Client: How does a binder cover a sheet of hydrophobic side chains while also satisfying the acidic and basic groups scattered around it? That is the problem posed by this site on a bacterial DUF4440 domain-containing protein.

The target is: MRFLGLIAFLFCFNVNAGELSAPQIAVEKYFEYFNNKDKNALDAALDKPFIFNISGKVTRWENYHDAVDFDGLEKSGWSYSRILKNELIYADEITAMVDVTFSRFNISNEPILKSEVVYFLVQRNGVWKIKSGFINGNVSLGR

The starting 66-residue minibinder is: MSEEEEEERDEDTDIVVEIIEGIFELAIIIRKIKGNGKKNYKQLKKIAKEALKKYKEIRKKKRKEE

Structure prediction before any mutation:
């Protein structure tokens, strides 16, 4: 009875969280991996070379270990990120554009940054991967 | 999916990757010339969406002609 109640609660919560497309789910998972500082999962979530445009600077990486410095991010005040808006603005069989608004928070749960990013995703072998992000904001990867 | 359809899809994905990279190179140039701003960000999203839509139409036509 209690086990079934827990399962029903989880299913109801997932339904209320909305029905995201596969590209939107891939972006949700990217943020989850980022919050967990899971460089291996982050690296697997990206199509390589992956490309970010931050404030007019385009940087390309072959692996995520070179792209992010979590110690540097935490020293600047970052503790976690949260998606505020996740919108699928284009999709076809092999390509998607996912428009995200997100905030970064410090250890006291105070917002320290709000930014927009459009992620470009491609599907390879049935898997949606992030190819690039166009960021509207002064977002840092801690480097 | 047949091996031919899988290979054609892989080739289409490689072309889409080239399109995305080209959009990013144009976006760099436009921002350097016109400056940075929310208006340019919105315009670049619109241009990118239109480019990807056009490529979808192109590959759809190719399949009809086969």
């Amino acid at each position: 009875m209690r086990f079934l109640g827990l399962i029903a609660f989880l299913f109801c919560f997932n339904v209320n969280a909305g029905e995201l497309s596969a590209p939107q789910i891939a972006v949700e998972k990217y943020f989850e991996y980022f919050n967990n500082k899971d460089k291996n999962a982050l690296d697997a979530a990206l199509d390589k070379p992956f490309i970010f445009n931050i404030s007019g600077k385009v940087t390309r990486w072959e692996n995520y270990h070179d792209a992010v410095d979590f110690d540097g991010l935490e020293k600047s005040g970052w503790s976690y990120s949260r998606i505020l808006k996740n919108e699928l603005i284009y999709a076809d069989e092999i390509t998607a554009m996912v428009d995200v608004t997100f905030s970064r928070f410090n250890i006291s749960n105070e917002p320290i940054l709000k930014s927009e990013v459009v992620y470009f995703l491609v599907q390879r072998n049935g898997v949606w991967k992030i190819k690039s992000g166009f960021i509207n904001g002064n977002v840092s990867l801690g480097r | 999916m047949s091996e031919e359809e899988e290979e054609e899809r892989d080739e289409d994905t490689d072309i889409v990757v080239e399109i995305i990279e080209g959009i990013f190179e144009l976006a760099i140039i436009i921002r350097k010339i016109k400056g940075n701003g929310k208006k340019n960000y919105k315009q670049l999203k619109k241009i990118a969406k239109e480019a990807l839509k056009k490529y979808k139409e192109i590959r759809k036509k190719k399949r009809k002609e086969e």

Consultant: It lays two helices across the target's strands. Every structure and binding verdict here comes from computation, not experiment.

Client: Binder Lys45 forms a salt bridge with target Asp99 and touches Val118. Is p.Lys45Leu a gain, a loss or neutral?

Consultant: A large predicted loss, with no reliable bound arrangement. Leucine cannot pair with Asp99, which probably explains it.

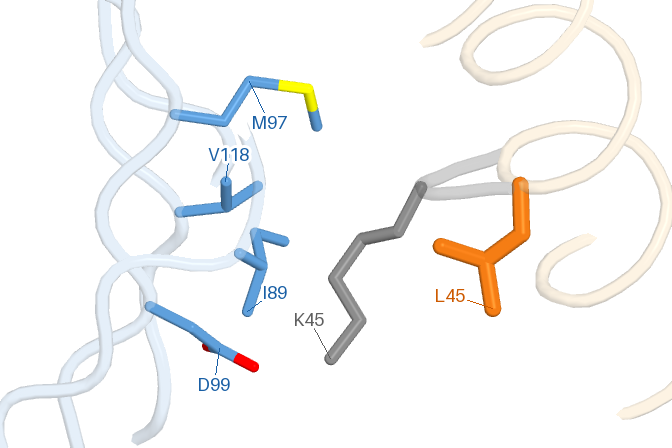
Here p.Lys45Leu is overlaid on the earlier pose, with the old side chain gray, the new one orange, and target residues including Asp99 and Val118 blue. Dashes in these pictures mark polar contacts in a single prediction; the discussion ignores those that don't recur across predictions.

Client: Binder Tyr41 touches target Glu116, Phe134 and Asn136, and hydrogen-bonds to the backbone of Val117 and Val118. Could p.Tyr41Arg boost binding?

Consultant: No, predicted binding stays level. Arginine keeps the Asn136 contact and forms salt bridges with target Asp99 and Glu116, perhaps offsetting the missing ring and hydrogen bonds.

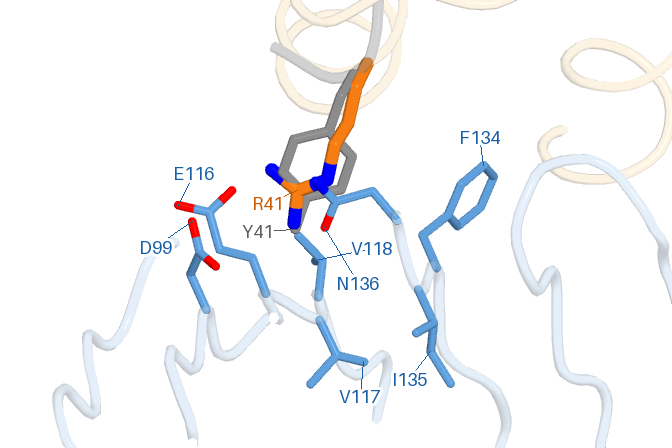
The p.Tyr41Arg replacement beside target Asp99, Glu116 and Asn136.

Client: At the same tyrosine, can p.Tyr41Glu out-bind the starting design?

Consultant: No, it is predicted to fall far short, and no dependable pose emerges. Target Asp99 and Glu116 probably repel the added negative charge.

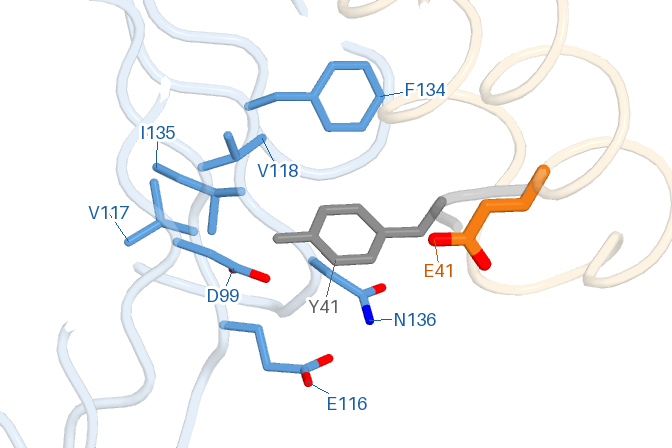
The p.Tyr41Glu replacement overlaid on the earlier pose, near target Asp99, Glu116 and Phe134.

Client: Binder Lys56 rests against target Asp92. Is p.Lys56Asp a gain or a loss, in your view?

Consultant: A predicted gain, making this variant the current lead. The contacts do not explain it: Asp56 sits close to the like-charged Asp92, which loses its salt bridge to binder Arg59. Meanwhile, target Arg60 switches partners from binder Glu21 to Glu25.

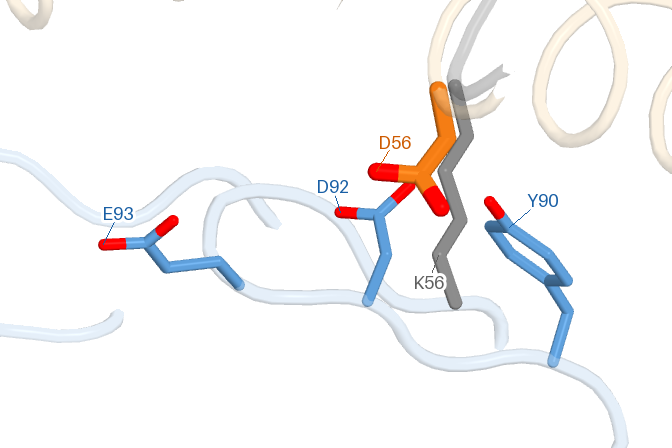
The p.Lys56Asp replacement beside target Tyr90, Asp92 and Glu93.

Client: Binder Arg31 touches target Gly56. Does p.Arg31Val hold on as well as the current lead?

Consultant: Yes, about as well in the model. Valine also reaches Gly56, so that contact seems not to need a charge. Ties are not carried forward.

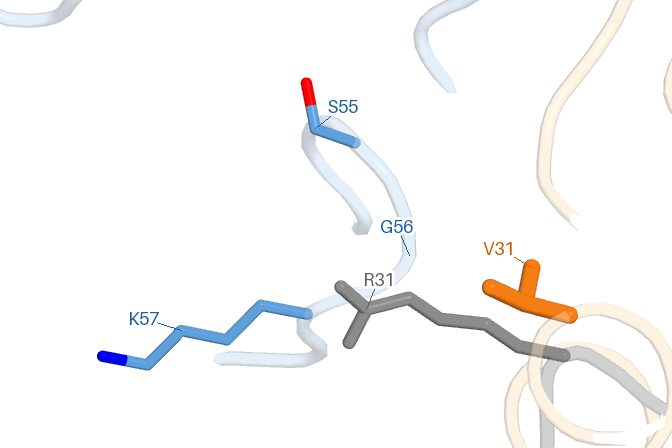
The p.Arg31Val replacement beside target Ser55, Gly56 and Lys57.

Client: In the current lead, Tyr41 lies against target Phe134 and Asn136. Would p.Tyr41Ala bind less well?

Consultant: Yes, far less well by prediction, with no convincing placement on the target. A methyl group is probably too small to cover this patch.

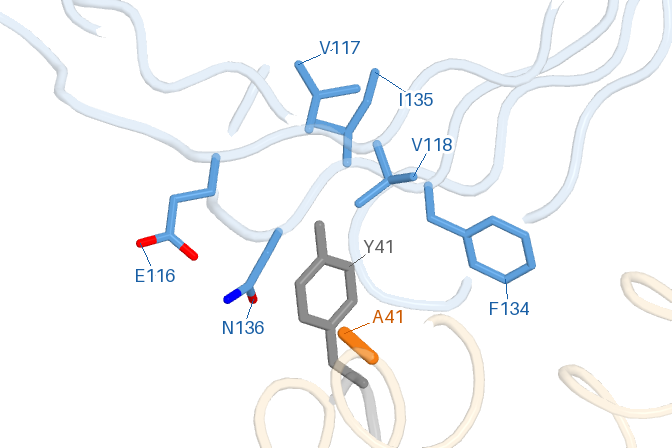
The p.Tyr41Ala replacement with target Phe134 and Asn136.

Client: How would you label p.Tyr41Phe at that same patch: gain, loss or neutral?

Consultant: Neutral, as computed. The ring touches target Glu116, Val118, Phe134 and Asn136, suggesting that the hydroxyl is dispensable while bulk matters.

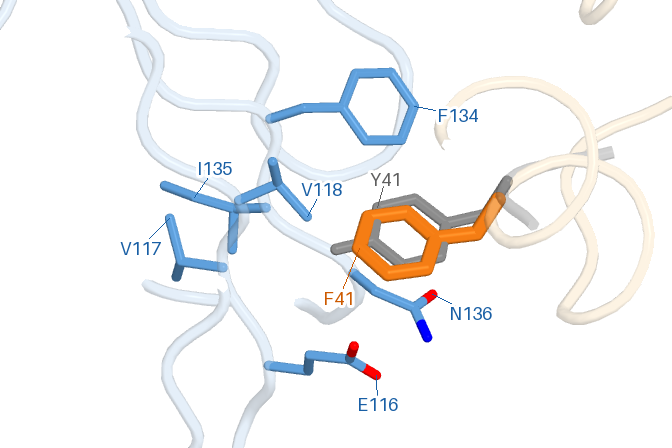
The p.Tyr41Phe replacement with target Glu116, Val118, Phe134 and Asn136.

Client: Binder Glu21 touches target Ile51 and pairs with Lys131. Could p.Glu21Tyr strengthen binding?

Consultant: No, binding is expected to stay level. Tyrosine contacts target Ile51, Arg60 and Lys131, hydrogen-bonding to the last. That may just balance losing the salt bridges made by binder Glu21 and Glu25.

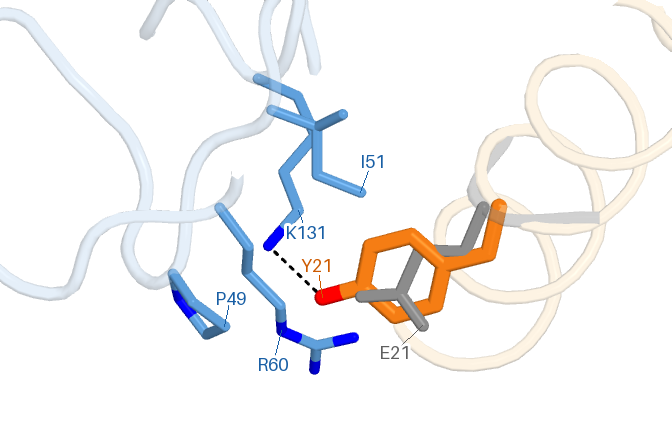
The p.Glu21Tyr replacement beside target Ile51, Arg60 and Lys131.

Client: Binder Phe24 sits among target Ile51, Asn53, Phe120, Ser132, Gly133 and Phe134. Can p.Phe24Leu out-bind the current lead?

Consultant: No, the prediction is a tie. Leucine keeps Ile51 and Phe134 and adds a backbone hydrogen bond with Asn53, so an aromatic ring appears optional here.

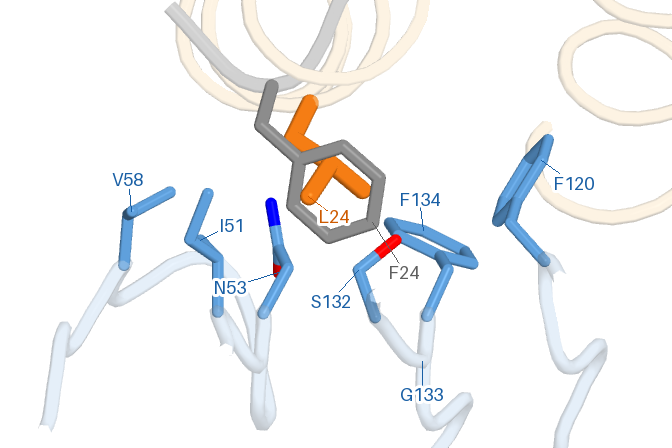
The p.Phe24Leu replacement with target Ile51, Asn53, Phe120 and Phe134.

Client: Binder Ile28 leans on target Val58. Do you see p.Ile28Ala as a gain or a loss?

Consultant: A modelled gain, and it joins Asp56 in the current lead. Alanine only grazes target Asn53, Gly56 and Val58, but binder Val17 now reaches target Val122, and binder Glu21 pairs with target Arg60. Less bulk may let the helix settle better.

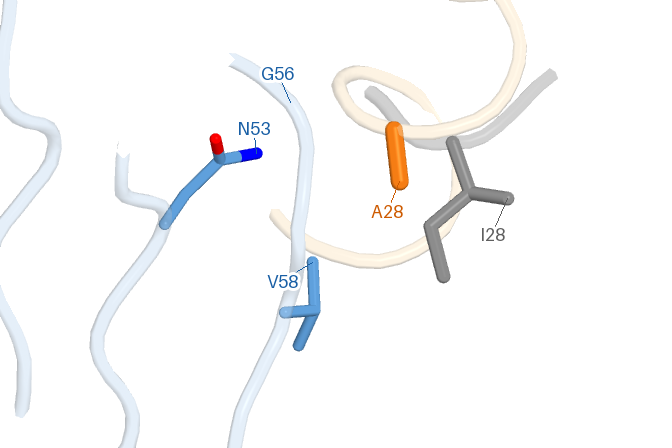
The p.Ile28Ala replacement beside target Asn53, Gly56 and Val58.

Client: Binder Phe24 still has the same neighbors, including target Ile51, Phe120 and Phe134. Does p.Phe24Met hold on as well?

Consultant: Yes, and it is predicted to hold better, so the current lead takes it on. Methionine touches target Ile51, Phe120, Ser132 and Phe134, with a backbone hydrogen bond to Asn53. Its flexible chain may fit more easily than the ring while reaching farther than leucine, although the leucine variant still had binder Ile28.

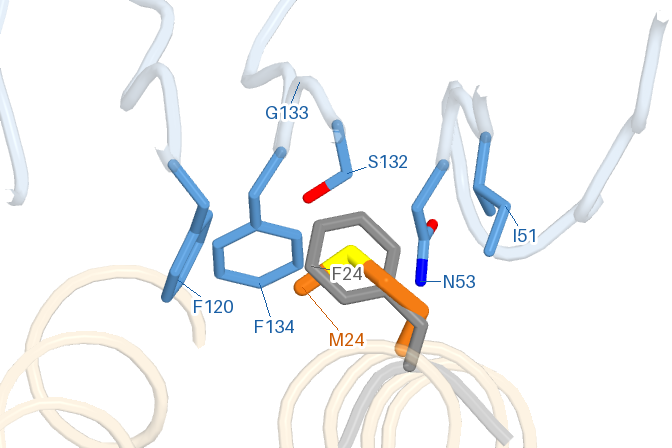
The p.Phe24Met replacement with target Ile51, Phe120, Ser132 and Phe134.

Client: Binder Lys45 now touches target Ile89 and Val118 and still pairs with Asp99. Would p.Lys45Gln bind less well?

Consultant: Yes, the predicted drop is large, and the pose becomes uncertain. Polar glutamine fares as badly as hydrophobic leucine, which points to the positive charge as what both lack.

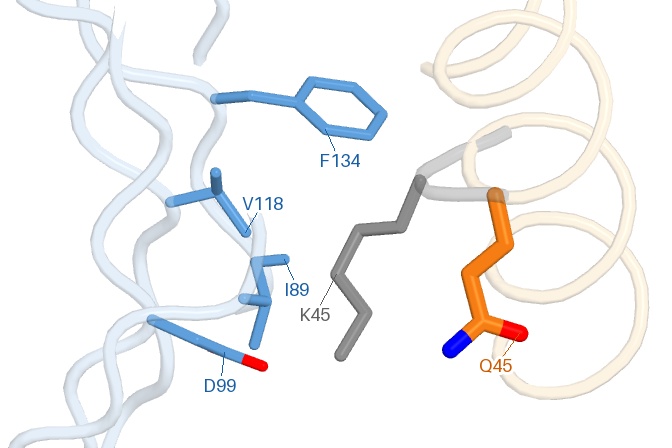
The p.Lys45Gln replacement overlaid on the earlier pose, near target Ile89, Asp99 and Val118.

Client: Binder Arg59 forms a salt bridge with target Glu93 and touches Ile94. Is p.Arg59Tyr a gain, a loss or neutral?

Consultant: A computed loss. Tyrosine finds no lasting contact, and binder Arg9 loses its hydrogen bond to target Gln123. This acidic loop probably suits a long, positive side chain better.

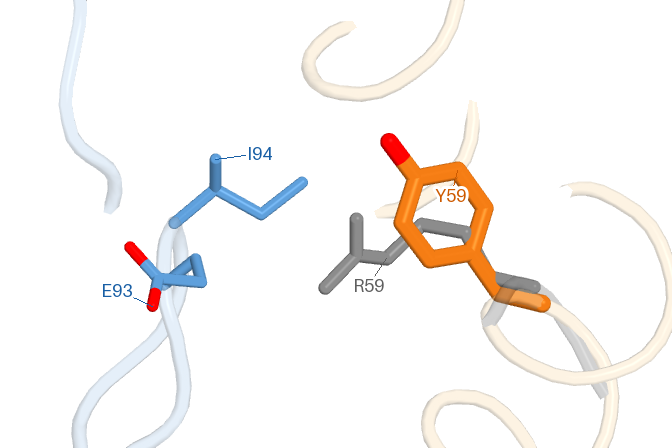
The p.Arg59Tyr replacement with target Glu93 and Ile94.

Client: Binder Leu52 nestles among target Tyr90, Thr95, Met97 and Phe120, with a backbone hydrogen bond to Tyr90. Could p.Leu52Phe boost binding?

Consultant: No, it is expected to reduce binding. Phenylalanine keeps those contacts, but others shift: binder Val17, Met24 and Asn36 lose target Val122, Ser132 and Ser55, respectively, while binder Arg31 and Tyr41 gain contacts. The larger ring may nudge the helices out of position.

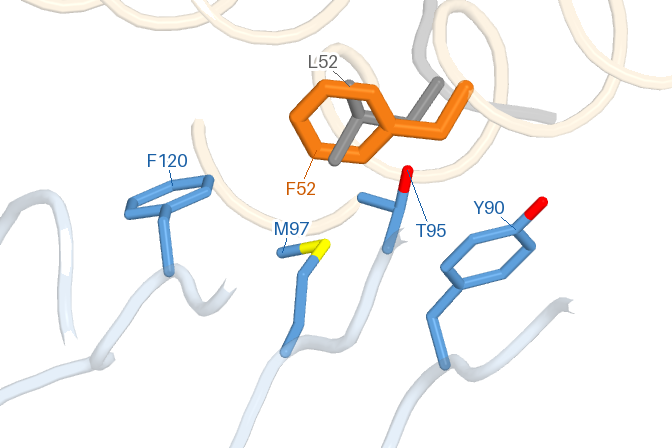
The p.Leu52Phe replacement among target Tyr90, Thr95, Met97 and Phe120.

Client: Binder Arg9 pairs with target Glu93, hydrogen-bonds to its backbone and to Gln123, and touches Ile94. Can p.Arg9Lys out-bind the current lead?

Consultant: No, they tie in the model. Lysine keeps only the Ile94 contact, so arginine's polar links here seem to add little.

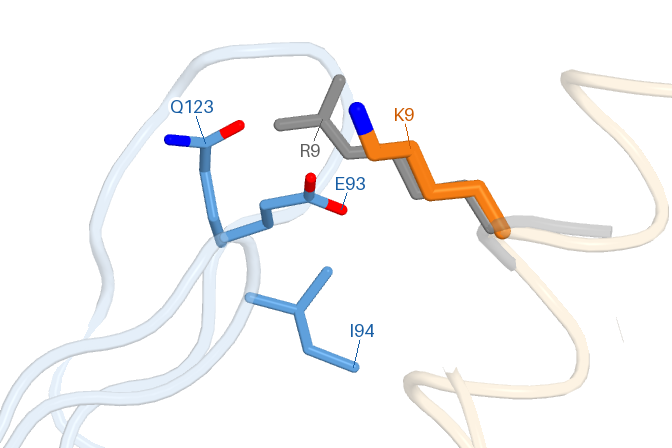
The p.Arg9Lys replacement beside target Glu93, Ile94 and Gln123.

Client: At binder Leu52, among target Tyr90, Thr95, Met97 and Phe120, is p.Leu52Arg a gain or a loss?

Consultant: A large predicted loss, leaving no trustworthy pose. Burying a charge in this mostly hydrophobic patch is probably too costly.

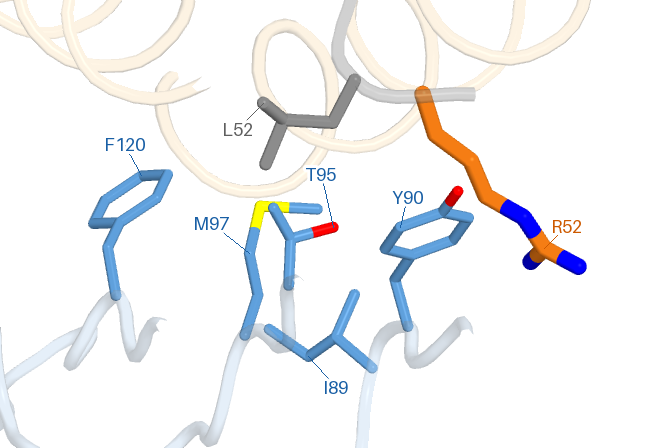
The p.Leu52Arg replacement overlaid on the earlier pose, near target Tyr90, Met97 and Phe120.

Client: Which design comes out best overall?

Consultant: The one carrying p.Phe24Met, p.Ile28Ala and p.Lys56Asp. It is predicted to bind far better than the start, with a confidently modelled interface.

Its sequence is: MSEEEEEERDEDTDIVVEIIEGIMELAAIIRKIKGNGKKNYKQLKKIAKEALKKYDEIRKKKRKEE

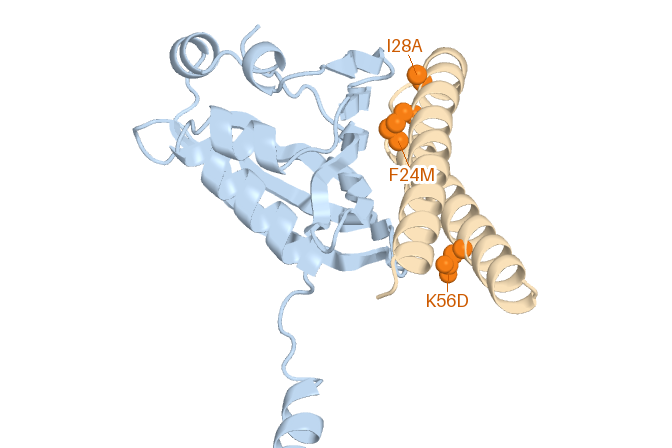
The whole final complex, with the target pale blue, the binder pale orange and the side chains that differ from the start as orange spheres.

Client: So what does this target want from a binder?

Consultant: The predictions favor well-fitted hydrophobic side chains supported by specific charge pairs. On the binder's first helix, that means methionine at 24, against target Ile51, Phe120 and Phe134, and a small alanine at 28. On the second, it means leucine at 52, lysine at 45 facing target Asp99, and arginine at 59 facing target Glu93. Binder position 41 calls for a large side chain, whether tyrosine, phenylalanine or arginine. Aspartate is favored over lysine at 56 for unclear reasons, while 9, 21 and 31 each tolerate the one replacement tried.

The predictions argue against removing the binder's positive charge at 45 or 59, placing a tiny or acidic residue at 41, and putting a ring or a positive charge at 52.